The target is an Hpt (histidine phosphotransfer) domain-containing protein from Roseobacteraceae, possibly represented here by a single domain. Its binding site is a largely helical surface that mixes nonpolar and charged side chains. The binder is a 75-residue minibinder.

Target sequence: MCRQISRSPLQRLLVAIGGGRDDLDELRSEYLSMAPELVQRLIGAHARGDLETLRITAHELKYNARDFGAEDLADLCEALERRARQGADIDRGELDKIAAAEENARVLLARLDLSDV

Starting binder sequence: DKKEKAAKLLKEYDDAFDNDTINPELIDEVIDFIYEVLGKTDKQYEKLKDMAKEEPYKHFVHLVLRLAYRKVKKQ

Modelled complex:
Amino acid sequence: MCRQISRSPLQRLLVAIGGGRDDLDELRSEYLSMAPELVQRLIGAHARGDLETLRITAHELKYNARDFGAEDLADLCEALERRARQGADIDRGELDKIAAAEENARVLLARLDLSDV
Amino acid sequence: DKKEKAAKLLKEYDDAFDNDTINPELIDEVIDFIYEVLGKTDKQYEKLKDMAKEEPYKHFVHLVLRLAYRKVKKQ
């Protein structure tokens, strides 16, 4: 569960924004604020049986996590997105794993020294 | 004005992102806006434009658009 943040996606993001680490930090701050809200949206959509919202939210969290190097979280979201797209039953345990992975990634990403990227 | 353009582009890109329908014309329009707002050099602009042609970088464009949107909202 405790995984390091992958640096390669962050290095690519830094190139994409023109090398400004202050800008990268601003994007990190947005991610740190947004990711827990997306997890709550997943939980709510699941409770309502709203597979479309579940799919879209998993899709969004997957790419945001991947962009910031939270690969374990991204992989879990990809699996959830795929199951929702297929109309499969999704149990609450899958969402609990995503919530735990999000919290872990959030702590690690918040502590990451962006000067090392 | 830039605030209205930013909101329009962000909504269009969000919808295309969610539906996997991002197209080259939208990417070009968004990159031009990003370049205008963030004050990037021609070299940085060319790099972003080249990167945006490949799958993983379409999603990085989404993040950079959000950054540009926030900067416009601040003034």

Every structure here is modelled, and every statement about binding comes from a calculation on the predicted interface, not from measurement. Each design is compared with the parent sequence, the best one up to that point. All edits are to the binder.

The first design is F17R+F60E+K74D. Binder Phe17, in helix 1, lies against target His59, Glu60 and Tyr63 and makes a backbone hydrogen bond to His59. In helix 4, Phe60 contacts target Arg12, Leu13 and Asp67, and Lys74 forms a salt bridge with target Glu26. The design is disfavored by the calculation, and the model cannot place it reliably. Charging two packing positions and reversing a paired charge could each contribute.

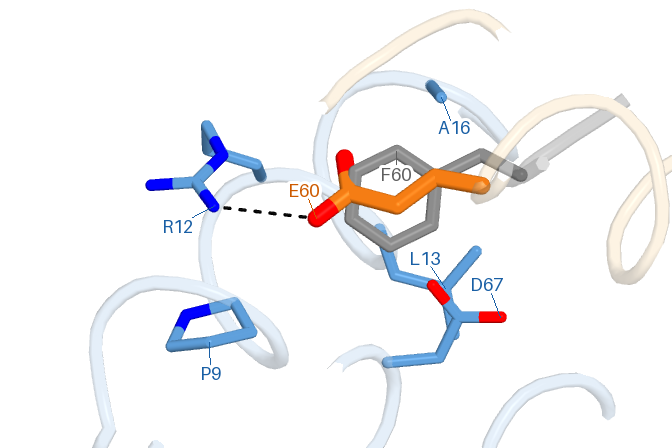
F60E near target Pro9, Arg12, Leu13, Ala16 and Asp67, with the old side chain gray, the new one orange and target residues blue. Dashes in these pictures mark polar contacts in a single prediction; some don't hold up in repeat predictions, and the text doesn't count them.

F60L alone replaces the ring that meets target Arg12, Leu13 and Asp67. This design is predicted to bind better and becomes the parent sequence. Leu60 contacts Arg12, Leu13 and Ala16, while binder Leu67 gains target Ile17 and releases Glu26. Leucine probably fits this mostly nonpolar patch more closely, although binder Met51 loses its contact with target Val15.

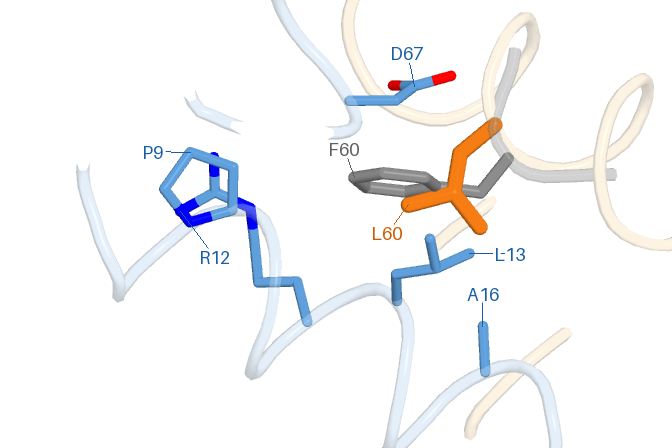
F60L beside target Pro9, Arg12, Leu13, Ala16 and Asp67.

D20T alters a binder loop residue that rests on target His59. It scores below the parent sequence. Thr20 makes no lasting contact, which suggests that the shape or charge of aspartate helps hold the loop against the target.

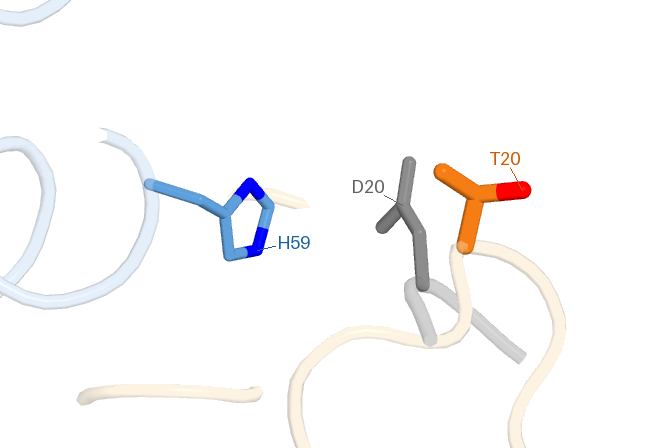
D20T with target His59.

F17Y+D20E changes both of these binder neighbors of target His59, including the ring that also covers Glu60 and Tyr63. By the model, the design is less likely to bind. Tyr17 only grazes His59, Glu20 has no consistent partner, and binder Asp18 leaves target Ile56. Both edits are conservative, so this region may have little room for larger side chains.

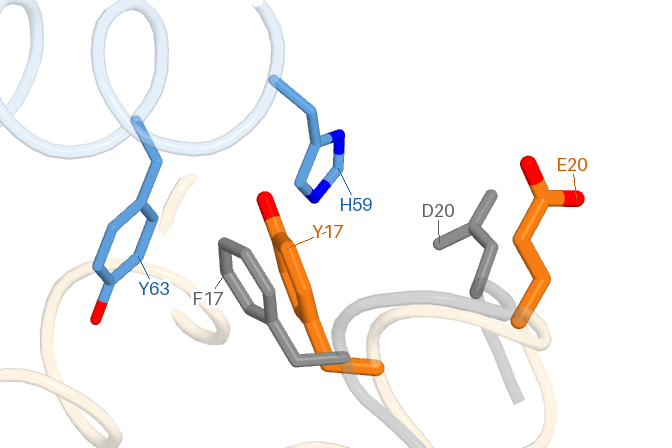
F17Y+D20E near target His59 and Tyr63, with the old binder laid onto the new pose.

L48A shortens a helix 3 side chain that sits on target Ala16. The edit is predicted to be damaging. Ala48 still reaches Ala16, but the surrounding contacts rearrange: binder Tyr57 and Leu60 lose target Arg12, and binder Lys40 loses its hydrogen bond to the target Ile17 backbone. New contacts with target Pro9, Leu13 and Ile17 apparently do not compensate. Leucine's bulk may set the spacing between the helices.

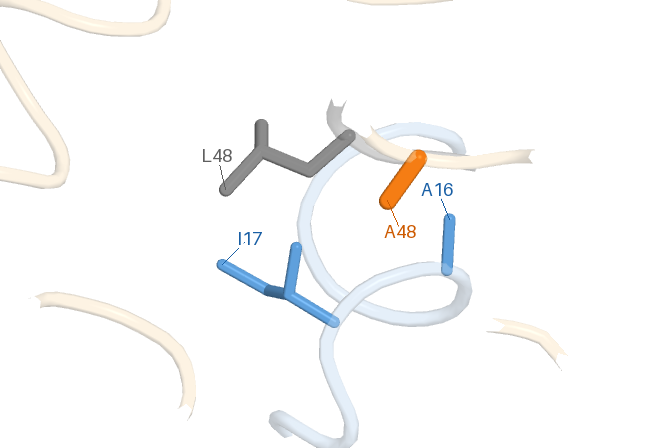
L48A beside target Ala16 and Ile17.

R66N replaces a helix 4 arginine that forms a salt bridge with target Glu30 and a hydrogen bond with Asn64. The calculation disfavors it. Asn66 makes no persistent contact, and binder Phe17 loses its hydrogen bond to target His59 and its packing against Glu60 and Tyr63. That disturbance may matter more than the lost salt bridge.

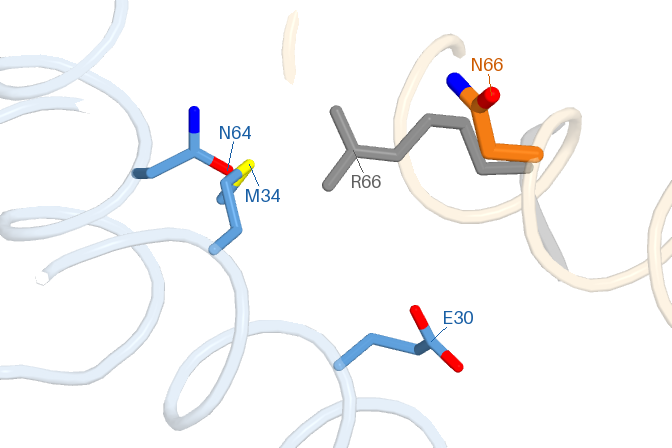
R66N with target Glu30, Met34 and Asn64.

L48H+R66Y+L67F places rings at three binder positions. Leu48 contacts target Ala16, Arg66 pairs with Glu30 and Asn64, and Leu67 lies against Ile17, Asp23 and Leu27. The combination is predicted to bind worse. His48 only brushes Val15, Tyr66 rests on Glu30, and Phe67 keeps Asp23 and Leu27 but not Ile17. Poorer coverage of target Ala16 and Ile17 is a plausible cause, though no edit is isolated.

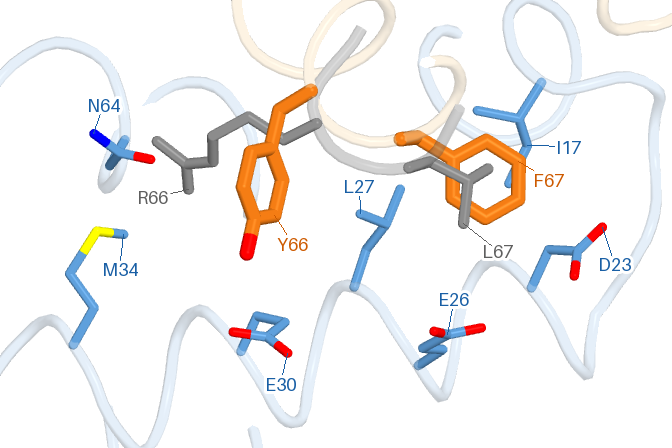
L67F and R66Y among target Ile17, Asp23, Glu26, Leu27, Glu30, Met34 and Asn64.

D20G removes the loop side chain that touches target His59. The result scores below the parent sequence. Gly20 has no stable contact, binder Phe17 loses its hydrogen bond to His59 and its contact with Glu60, and binder Asp18 loses target Ile56. Together with the threonine and glutamate variants, this suggests that aspartate specifically supports the end of helix 1.

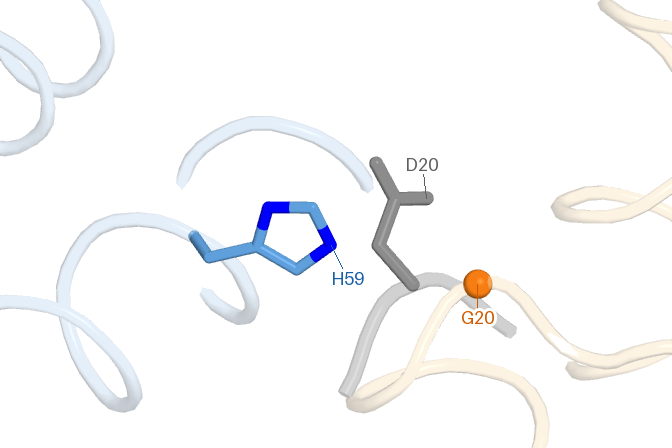
D20G with target His59.

K40F+R70F exchanges two basic residues for aromatic ones. Binder Lys40, in a loop, touches target Gly18 and hydrogen-bonds to the Ile17 backbone, while Arg70, in helix 4, forms a salt bridge with target Glu26. The pair is favored by the calculation and is carried forward. Phe40 lies over Ile17 and Gly18, and Phe70 rests against Glu26. The added nonpolar packing seems to outweigh the lost polar bonds, but the credit cannot be divided between the edits.

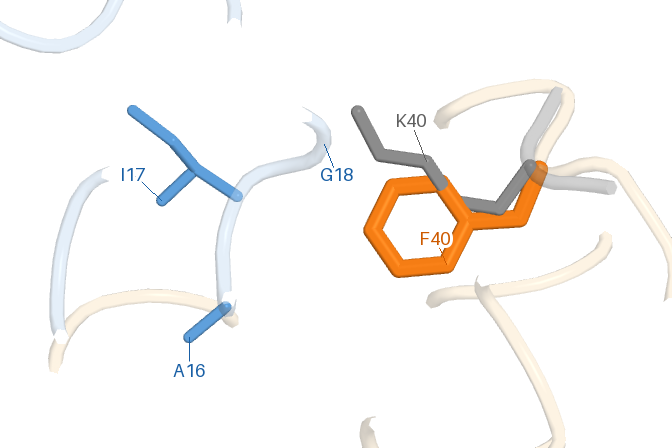
K40F beside target Ala16, Ile17 and Gly18.

K47H changes a helix 3 residue that leans on target Val15. The model rates this design less likely to bind. His47 keeps that contact, but binder Leu48 loses target Ala16 and binder Met51 loses target Arg12. A rigid ring may seat helix 3 less well than a flexible lysine chain does.

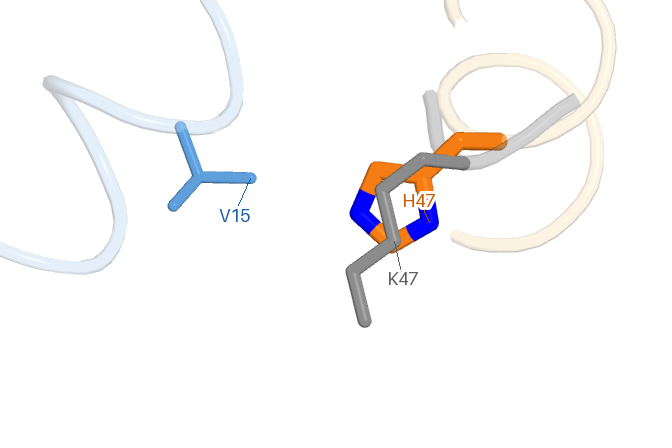
K47H with target Val15.

F17Y+R66E edits the binder ring on target His59, Glu60 and Tyr63, along with the arginine paired with target Glu30. It scores far below the parent sequence. Tyr17 retains only a glancing contact with Tyr63, Glu66 finds no regular partner, and binder Asp18 again leaves target Ile56. Tyrosine disengages much as it did before, and repulsion between Glu66 and Glu30 may add to the cost.

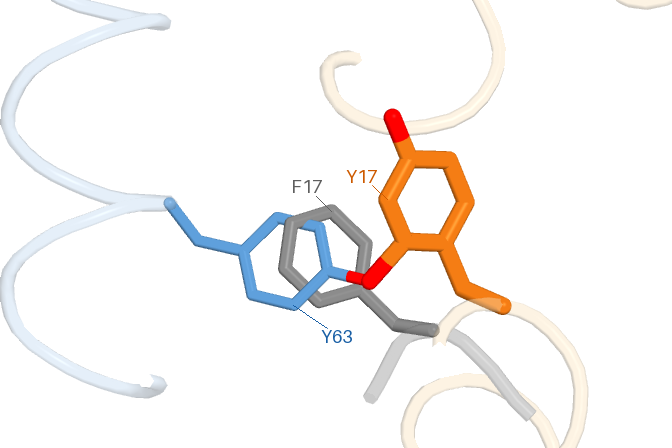
F17Y near target Tyr63, with the old binder laid onto the new pose.

L67A trims the helix 4 leucine that spans target Ile17, Asp23 and Leu27. This single edit is predicted to be severely damaging, and no dependable pose emerges. Leu67 likely acts as a hydrophobic anchor, filling a space that alanine leaves empty.

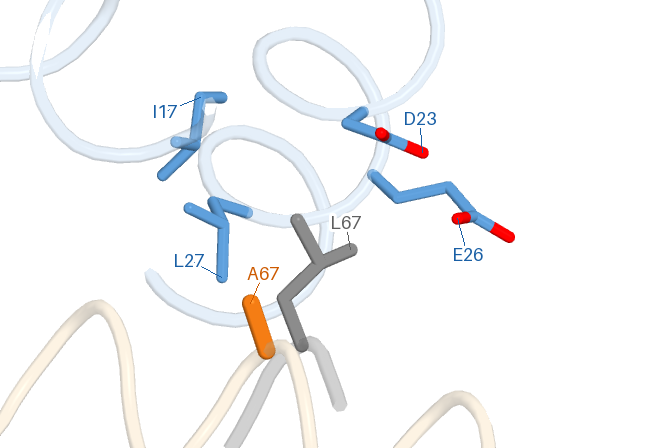
L67A with target Ile17, Asp23, Glu26 and Leu27.

F17L+V64N+F70L alters three packing residues of the binder. Phe17 meets target His59, Glu60 and Tyr63, Val64 in helix 4 covers Ala16 and Ile17, and Phe70 touches Glu26. The calculation strongly disfavors the design, and its placement on the target is uncertain. A polar amide on a nonpolar patch is one possible cause, and the loss of either ring is another.

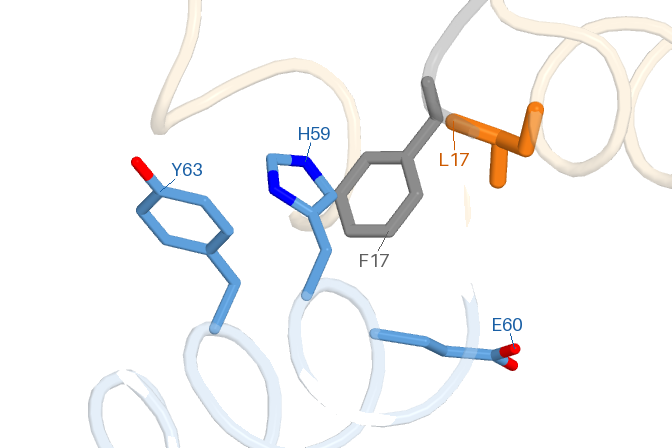
F17L with target His59, Glu60 and Tyr63.

K74R swaps the basic residue that pairs with target Glu26. The edit is predicted to be tolerated, scoring about level with the parent sequence, which is retained. Arg74 forms the same salt bridge, so either positive side chain appears to serve.

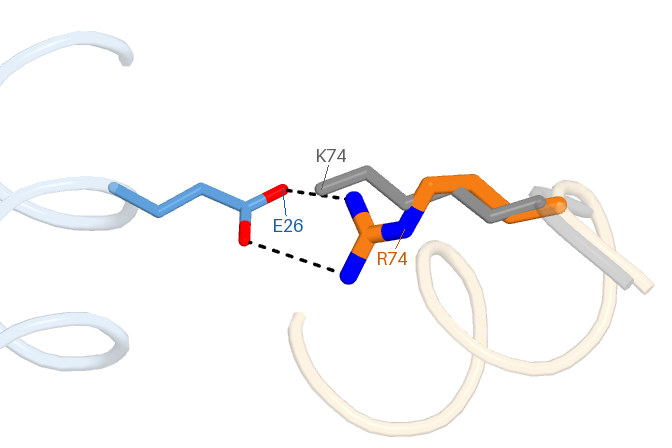
K74R with target Glu26.

R66K makes the reverse exchange at the binder residue that bridges to target Glu30. It scores above the parent sequence and replaces it. Lys66 gives up the salt bridge and only skims target Met34, so the contacts do not explain the gain. They do suggest that this bridge is dispensable.

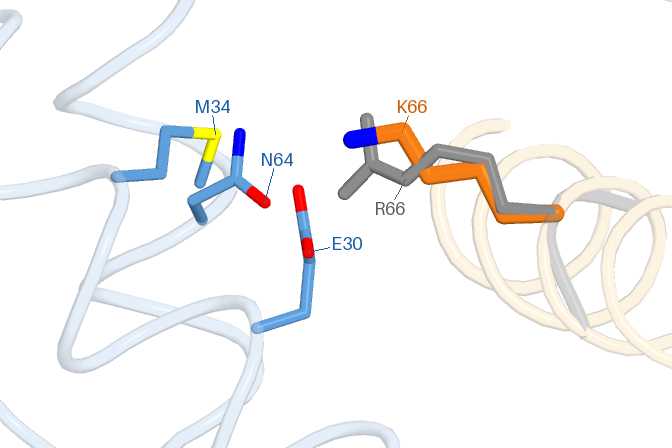
R66K with target Glu30, Met34 and Asn64.

K47R+M51R+Y57T covers helix 3 and the following loop. Binder Lys47 touches target Val15, Met51 contacts Arg12 and Ala16, and Tyr57 lies against Arg12 and hydrogen-bonds to it. The design is predicted to bind much worse. None of the new residues holds a contact, the binder shifts, and its Phe17 leaves target His59 and Tyr63. Added positive charge near Arg12 may be responsible, together with lost packing.

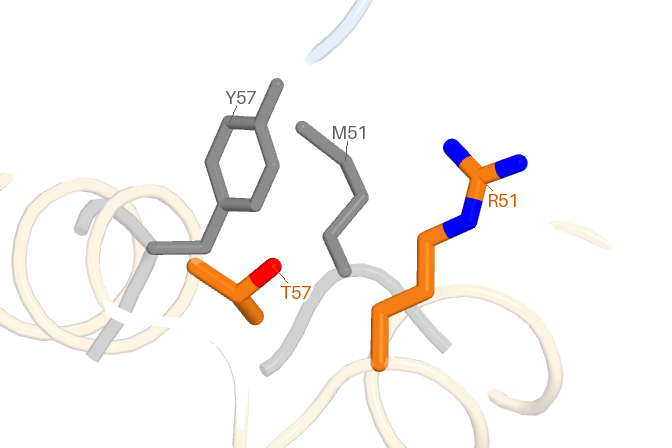
M51R and Y57T, with the old binder laid onto the new pose and no target residue close enough to draw.

P56E+Y57D+K74R combines two loop edits with one in helix 4. Binder Pro56 has no regular target contact, Tyr57 engages target Arg12, and Lys74 pairs with target Glu26. The combination is predicted to be advantageous and becomes the parent sequence. Asp57 forms a salt bridge with Arg12, Glu56 stays unengaged, and Arg74 keeps Glu26. Since K74R alone made little difference earlier, the loop edits probably supply the gain, most plausibly through the new charge pair.

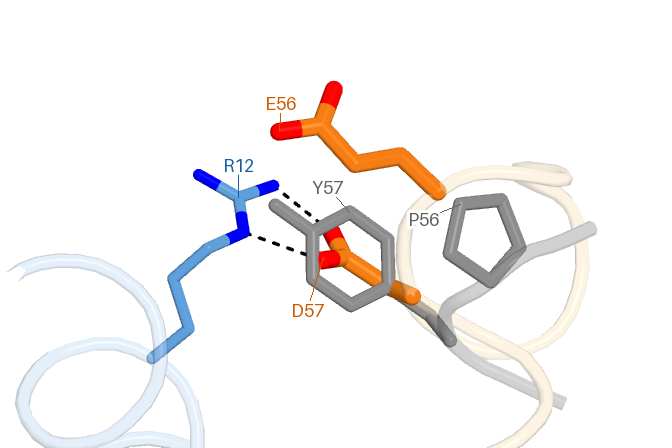
Y57D and P56E near target Arg12.

This design is the best overall. It carries K40F+P56E+Y57D+F60L+R66K+R70F+K74R, has a confidently modelled interface, and is predicted to bind much better than the starting binder.

Final binder sequence: DKKEKAAKLLKEYDDAFDNDTINPELIDEVIDFIYEVLGFTDKQYEKLKDMAKEEEDKHLVHLVLKLAYFKVKRQ

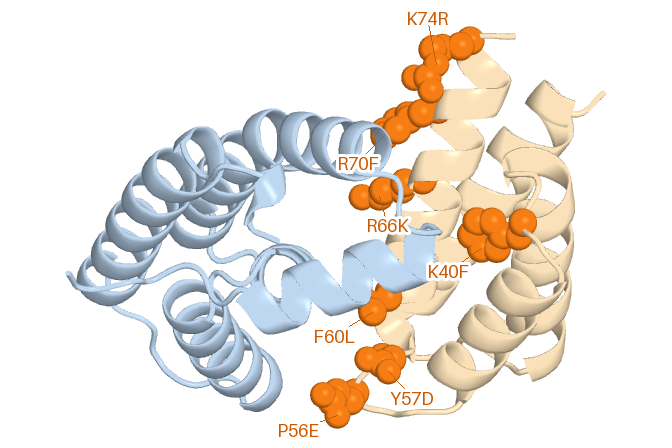
The final complex, with the target pale blue, the binder pale orange and side chains that differ from the start shown as orange spheres.

The predictions favor a binder that covers target Leu13, Ala16, Ile17 and Leu27 with well-fitted aliphatic side chains. Binder Leu67 is the clearest anchor, supported by Leu48 and Leu60, with Met51, Leu63 and Val64 completing the patch. A second contact region uses binder Phe17 against target His59 and Tyr63, with Asp20 nearby, which pairs with target Arg85 in the final model. Phenylalanines at binder positions 40 and 70 are favored as a pair.

Around this core, the preferred designs offer an acidic residue at position 57 for target Arg12, and basic residues at 71 and 74 for target Asp23 and Glu26. Lysine is the best of the residues tried at 47 and 66. The calculation argues against shrinking Leu48 or Leu67 and against replacing Asp20. With less certainty, because the edits come in combinations, it also argues against replacing Phe17, making the nonpolar patch polar, or placing like charges opposite target Arg12, Glu26 or Glu30.